Side-chain changes in a minibinder against a GxxExxY protein

The target was a GxxExxY protein from Candidatus Magasanikbacteria: MVNNNYTLRRNDLLYPELSYKINGVLFGVHNAIGGNNLERYVQKAVAIGLKKVRLKFEEQYYVPIKYNDKIVGKYFLDFLIEDKVVLELKRGRFIPKNIYSQVGQYLDSLGFKLAIIGCFAQDCVVIKRIVNHNLFS

The starting binder had 75 residues: SARKYLRKAVKAAKNGDDKKAEKYRKKALKAYDKLSDEDKEKFQLILSKIMSKYPALYMKVIQPEGKFFMRDIVQ

Computed backbone of the complex, before any changes:
Amino acid sequence: MVNNNYTLRRNDLLYPELSYKINGVLFGVHNAIGGNNLERYVQKAVAIGLKKVRLKFEEQYYVPIKYNDKIVGKYFLDFLIEDKVVLELKRGRFIPKNIYSQVGQYLDSLGFKLAIIGCFAQDCVVIKRIVNHNLFS
Amino acid sequence: SARKYLRKAVKAAKNGDDKKAEKYRKKALKAYDKLSDEDKEKFQLILSKIMSKYPALYMKVIQPEGKFFMRDIVQ
Repeated sequence: MVNNNYTLRRNDLLYPELSYKINGVLFGVHNAIGGNNLERYVQKAVAIGLKKVRLKFEEQYYVPIKYNDKIVGKYFLDFLIEDKVVLELKRGRFIPKNIYSQVGQYLDSLGFKLAIIGCFAQDCVVIKRIVNHNLFS
Repeated sequence: SARKYLRKAVKAAKNGDDKKAEKYRKKALKAYDKLSDEDKEKFQLILSKIMSKYPALYMKVIQPEGKFFMRDIVQ
């Protein structure tokens, strides 16, 4: 089961219409403000773009980190879009492997299927998709 | 190659030749589907650079279903 999810086929693309709209927002924001702005400025611009395409979203979505039913930390997702897709914004072109694992754990604990990471590099936004394969049988 | 067809699709879209843009987009998709995972990732970077530079062409080059140049990564 886990081995069958190494790379999903094209037919298995999650939320393709929603992803299309999100990707368009990311490309437009990068074109307008570049890759050299602070993450919080990029986040504000992305929020404006999401509103323009009439997507529902929450900013700074709270994720409690628990051990033995006690909160030992907290994390805030940049966006939860249409109650379905997590969107995280990063500077730079590369995502460390531990970030993939961390985001995957957040998806699993919250019950979401897909996270999109928009990496605002100098010359482009690099878009990565993290799939919570635990929700596929 | 998928890269050459993508660039031809973008050039046609810039020139307002929607029929050529669609023709080359379809050829780019067919070539893309045959790429290794490593080469698909390189293609996605090229796509990201083009769409970041020319976001107004996004609807002419990318299908609304989102399947054309997106790939899910399971980690």

The site combined a target helix bearing Y20, F27 and N31 with a loop and strand running from target D123 to N132. The binder's third and fourth helices lay against this surface, and a long loop led to a short terminal strand paired with the target's strand. All structures and binding effects described here were computed, and none was measured. Each mutant was made from, and compared with, the best design so far, called the template.

The first mutant carried D72K. In the binder's loop, D72 formed a salt bridge with target R129, hydrogen-bonded to the backbone of target L14 and touched target L13 and V131. Predicted binding was reduced. The lysine reached only target H133, and binder I73 lost its backbone bond to target V131. Reversing the charge near an arginine probably disturbed the adjoining strand.

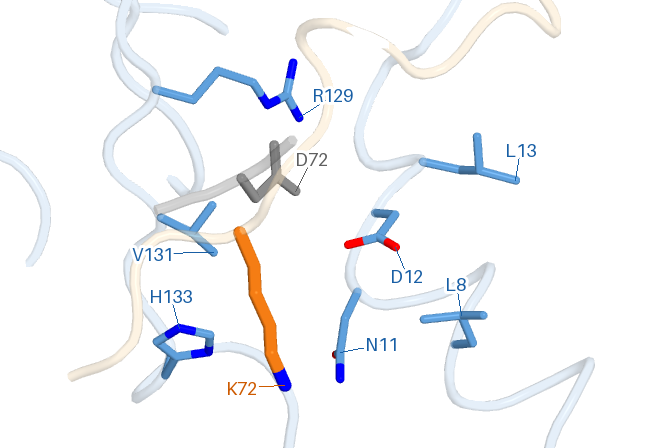
D72K is shown with target L13, R129, V131 and H133, the old side chain in gray, the new in orange and the target's residues in blue. Dashes in these pictures mark polar contacts in a single prediction; the description keeps to bonds found in a majority of the models.

Next came M51F+K67R+M70S. M51, in the third helix, lay against target F27, while loop residues K67 and M70 touched target L13. This mutant was superior by the score and became the template. F51 kept the contact with target F27, R67 had no lasting partner, and S70 grazed target R129. Binder F69 now also met target F27, and the backbone of binder M59 bonded to target Y20. Aromatic packing may have helped, although no single change could be credited.

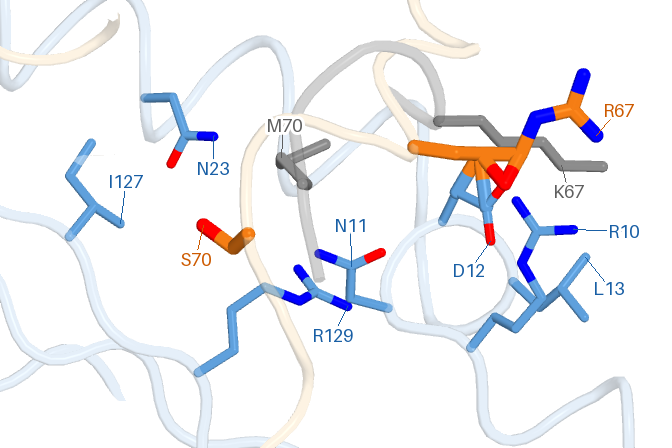
M70S and K67R are shown with target L13 and R129.

In K49F+P55M+R67S, the changes fell on a lysine that paired with target D123 near target R93 and C124, a proline resting on target F27, G28 and N31, and an unengaged arginine. They were expected to reduce affinity greatly. F49 touched target D123 and C124 but could form no salt bridge, and M55 met target G24 and F27. Losing either the charge pair or the compact proline could have been responsible.

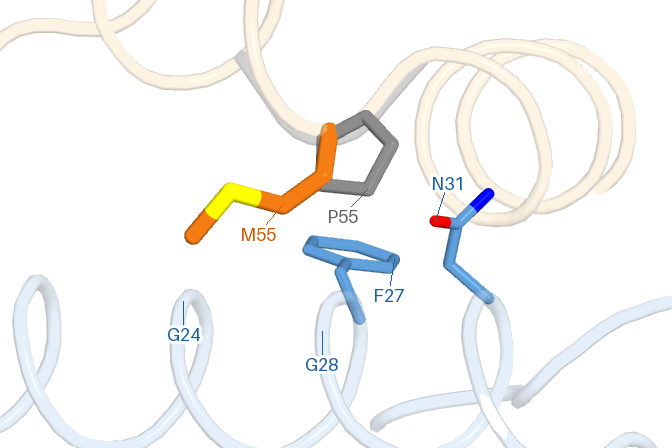
P55M is shown with target G24, F27, G28 and N31.

L45K+S48K+F51V altered the third helix, where L45 touched target R93, S48 touched target C124 and bonded to the backbone of target V125, and F51 met target F27. The mutant was far inferior by the score. It could not be placed reliably on the target, so its contacts were unknown. A lysine may have been too long for the serine's place, or the added positive charge unwelcome near target R93.

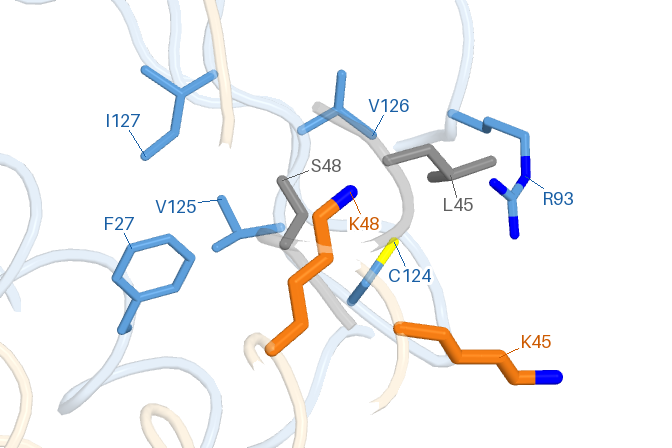
S48K and L45K are shown with target R93, C124 and V125.

Q44E+K49A+S52D replaced a free glutamine, the lysine paired with target D123, and a serine that nestled against target H30 and C124 while bonding to the backbone of target V125. Predicted binding was sharply reduced. E44 and A49 scarcely reached the target, and D52 gained hydrogen bonds to target H30 and N31 but lacked the one to target V125. The new bonds apparently did not repay the losses, and a more acidic helix may have suited target D123 poorly.

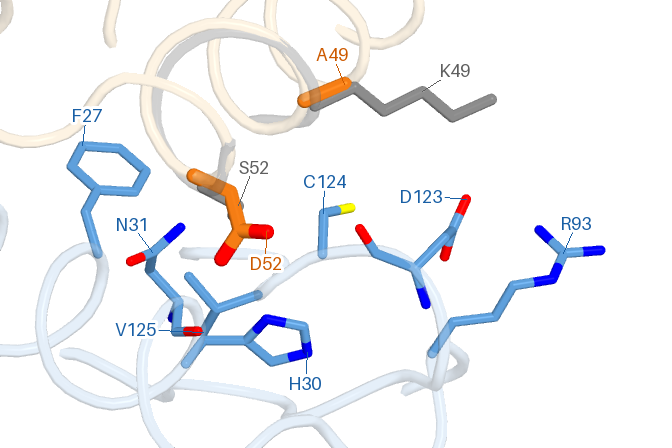
S52D and K49A are shown with target H30, N31, D123 and V125.

K53R changed a residue that bonded to target N31 through its own backbone. Predicted binding was essentially unchanged, and the template was kept. Arginine made the same bond, as suited a contact that did not involve the side chain.

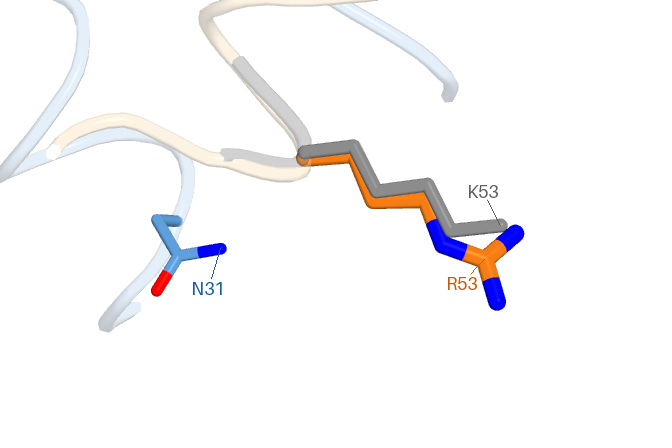
K53R is shown with target N31.

I62N changed a loop residue that leaned on target Y20 and bonded to it through the backbone. The change was predicted to weaken binding. Asparagine only brushed the tyrosine, and binder P64 lost contact with target E17 and Y20. The nonpolar isoleucine probably held this stretch of loop against the ring.

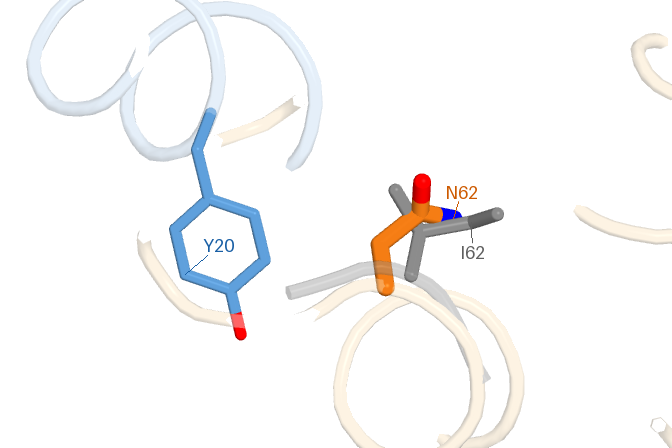
I62N is shown with target Y20.

S52Y+Y58E+D72H spanned the interface. S52 sat by target H30, C124 and V125; Y58, in the fourth helix, covered target Y20, N23, G24 and F27; and D72 paired with target R129. Expected affinity was much reduced, and no dependable bound arrangement emerged. Crowding at position 52, loss of the ring at 58 and loss of the charge at 72 were all plausible causes.

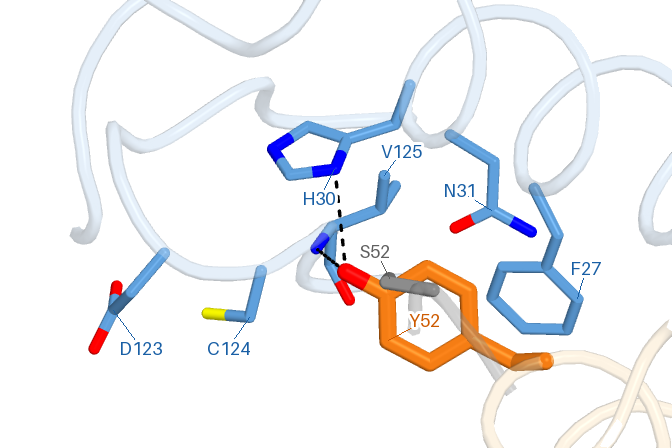
S52Y is shown with target H30, N31, C124 and V125.

F69Q replaced the loop phenylalanine that touched target F27. The mutant was inferior by the score. Glutamine found no stable partner and the binder shifted, with D72 losing target R129 and V131 and I73 losing target Y100. The phenylalanine may have helped to position the loop and the strand beyond it.

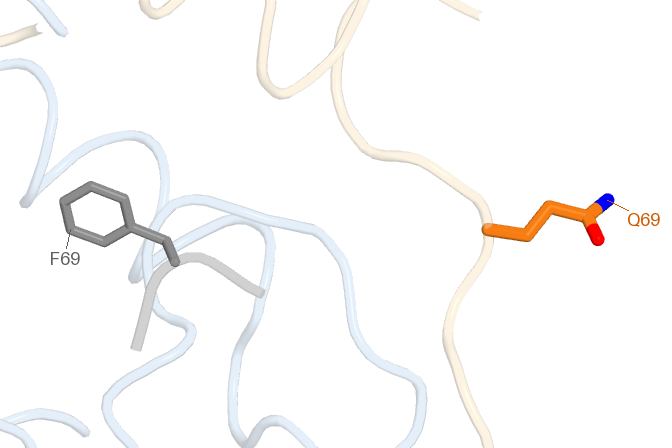
F69Q is shown with the old binder laid onto the new pose and no target residue near enough to draw.

D33N lay in the binder's second helix, where the aspartate had no persistent contact with the target. Predicted binding was improved, and this mutant became the template. Asparagine made no steady contact either, and binder F69 lost its contact with target F27. The contacts did not explain the gain.

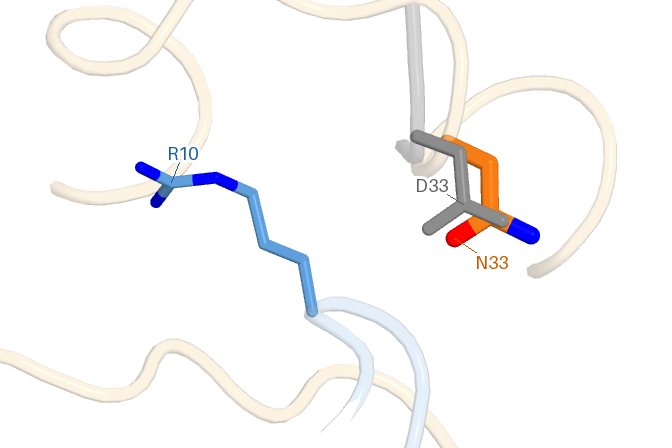
D33N is shown with target R10.

Q63W+P64N+R67Y altered the loop, where P64 rested on target Y20, Q63 grazed the same ring, and R67 grazed target L13. The combination was predicted to weaken binding greatly. Y67 settled against target R10 and L13, but W63 and N64 hardly met target Y20. Farther along, binder V74 lost target F136 and binder Q75 lost its bonds to target H133. A reshaped loop may have loosened the terminal strand.

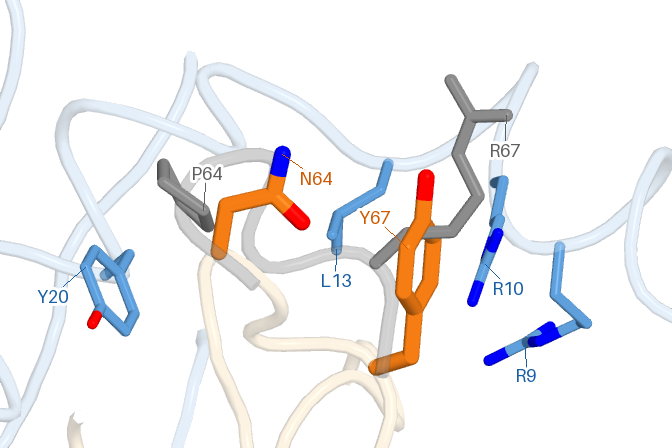
P64N and R67Y are shown with target R10, L13 and Y20.

I73V shortened a strand residue that touched target Y100 and paired, backbone to backbone, with target R129 and V131. It was expected to reduce affinity. Valine retained only a faint contact with target V131, and binder Q75 lost its contacts with target Y100, I130 and V131. Isoleucine's extra carbon seemed to help seat the strand, even though both residues generally favor strands.

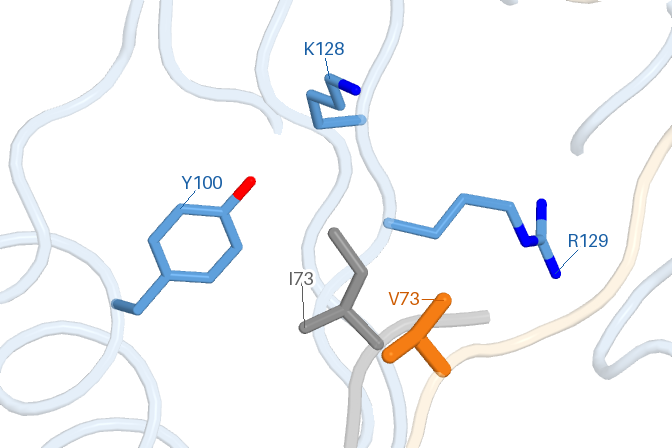
I73V is shown with target Y100, K128 and R129.

In D18E+L45I+Q63M, the old aspartate had no steady partner, the leucine touched target R93, and the glutamine skimmed target Y20. Predicted binding was greatly reduced. E18 and M63 behaved like their predecessors, whereas I45 met target V126 instead and binder V74 lost target F136. A side chain branched near the backbone may have fitted the helix less well, but these modest differences did not account for so large an effect.

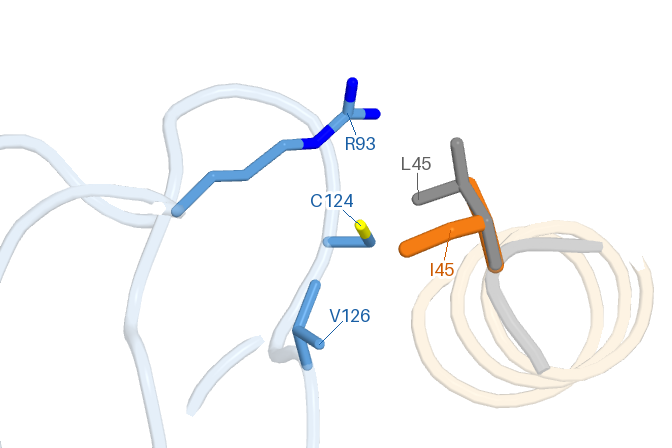
L45I is shown with target R93, C124 and V126.

I50G+P64A+I73V changed a helix residue without lasting target contact, the proline on target Y20, and the isoleucine on target Y100. The mutant was far inferior by the score, and its placement was uncertain. I73V had already been unfavorable alone; glycine in the helix and removal of the proline may have added harmful flexibility.

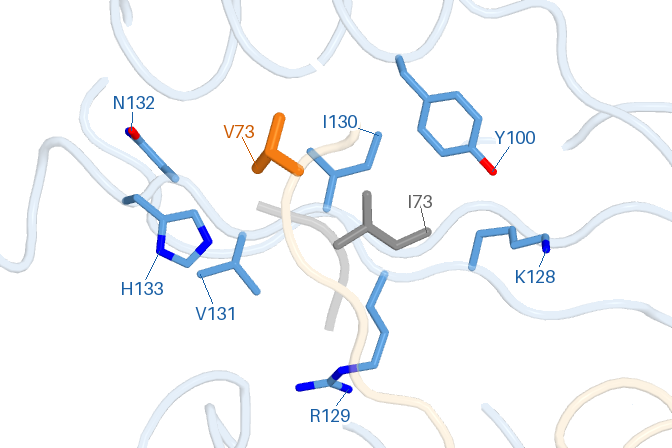
I73V is shown with target Y100, R129 and V131.

D72H, now made alone, replaced the aspartate that paired with target R129 and touched target V131. It was predicted to weaken binding. Histidine touched target D12 and V131 without the salt bridge, and binder V74 and Q75 lost contacts. As with lysine, the result suggested that the negative charge helped secure the start of the strand.

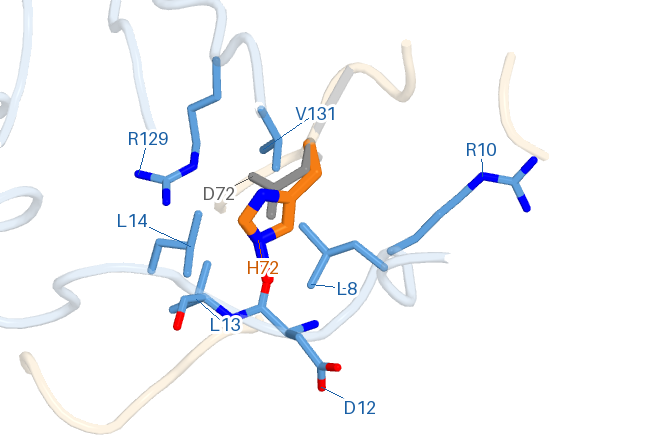
D72H is shown with target D12, R129 and V131.

P64G removed the proline ring lying on target Y20. Predicted binding was reduced. Glycine made only glancing contact, binder M59 no longer lay against that tyrosine, and binder V74 lost target F136. Proline probably supplied both a nonpolar surface and stiffness to the loop.

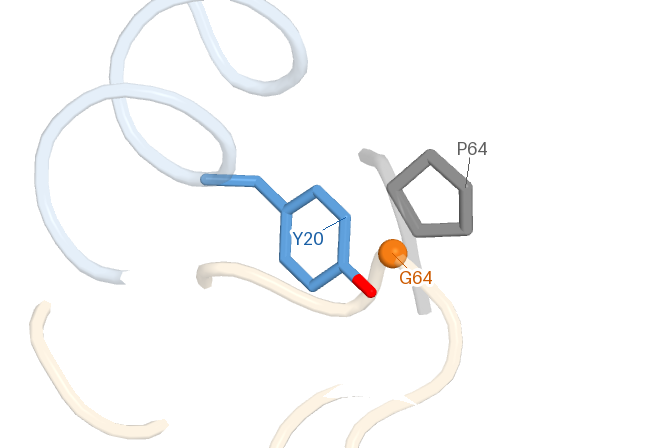
P64G is shown with target Y20.

The best design overall carried D33N+M51F+K67R+M70S. It was far superior to the start by the score, and its interface was predicted with confidence. Its sequence was: SARKYLRKAVKAAKNGDDKKAEKYRKKALKAYNKLSDEDKEKFQLILSKIFSKYPALYMKVIQPEGRFFSRDIVQ

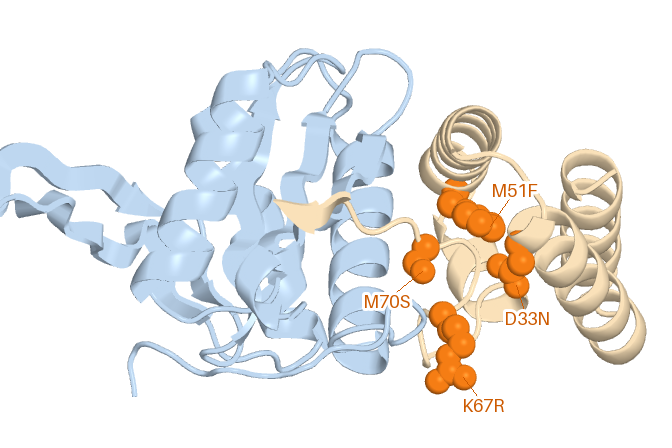
The final complex is shown with the target pale blue, the binder pale orange and the side chains that differ from the start as orange spheres.

Against this target, the predictions favored aromatic and nonpolar side chains along the exposed helix: binder F51, P55 and Y58 around target F27, and binder I62 and P64 on target Y20. Phenylalanine was preferred to glutamine at binder position 69, although its contact came and went. Beside target D123 to V125, they favored small hydrogen-bonding residues at binder positions 48 and 52, with lysine at 49 and leucine at 45. The evidence for all these helical positions of the binder came only from combined changes.

Along the target's strand, single changes supported binder D72, paired with target R129, and binder I73, set against target Y100, leading into the backbone bonds of binder Q75. Arginine was tolerated at binder position 53, and asparagine was preferred at 33 for no evident reason. The predictions argued against removing the salt bridges, putting bulky or charged residues in place of the interface serines, trimming the nonpolar contacts, or making the loop more flexible.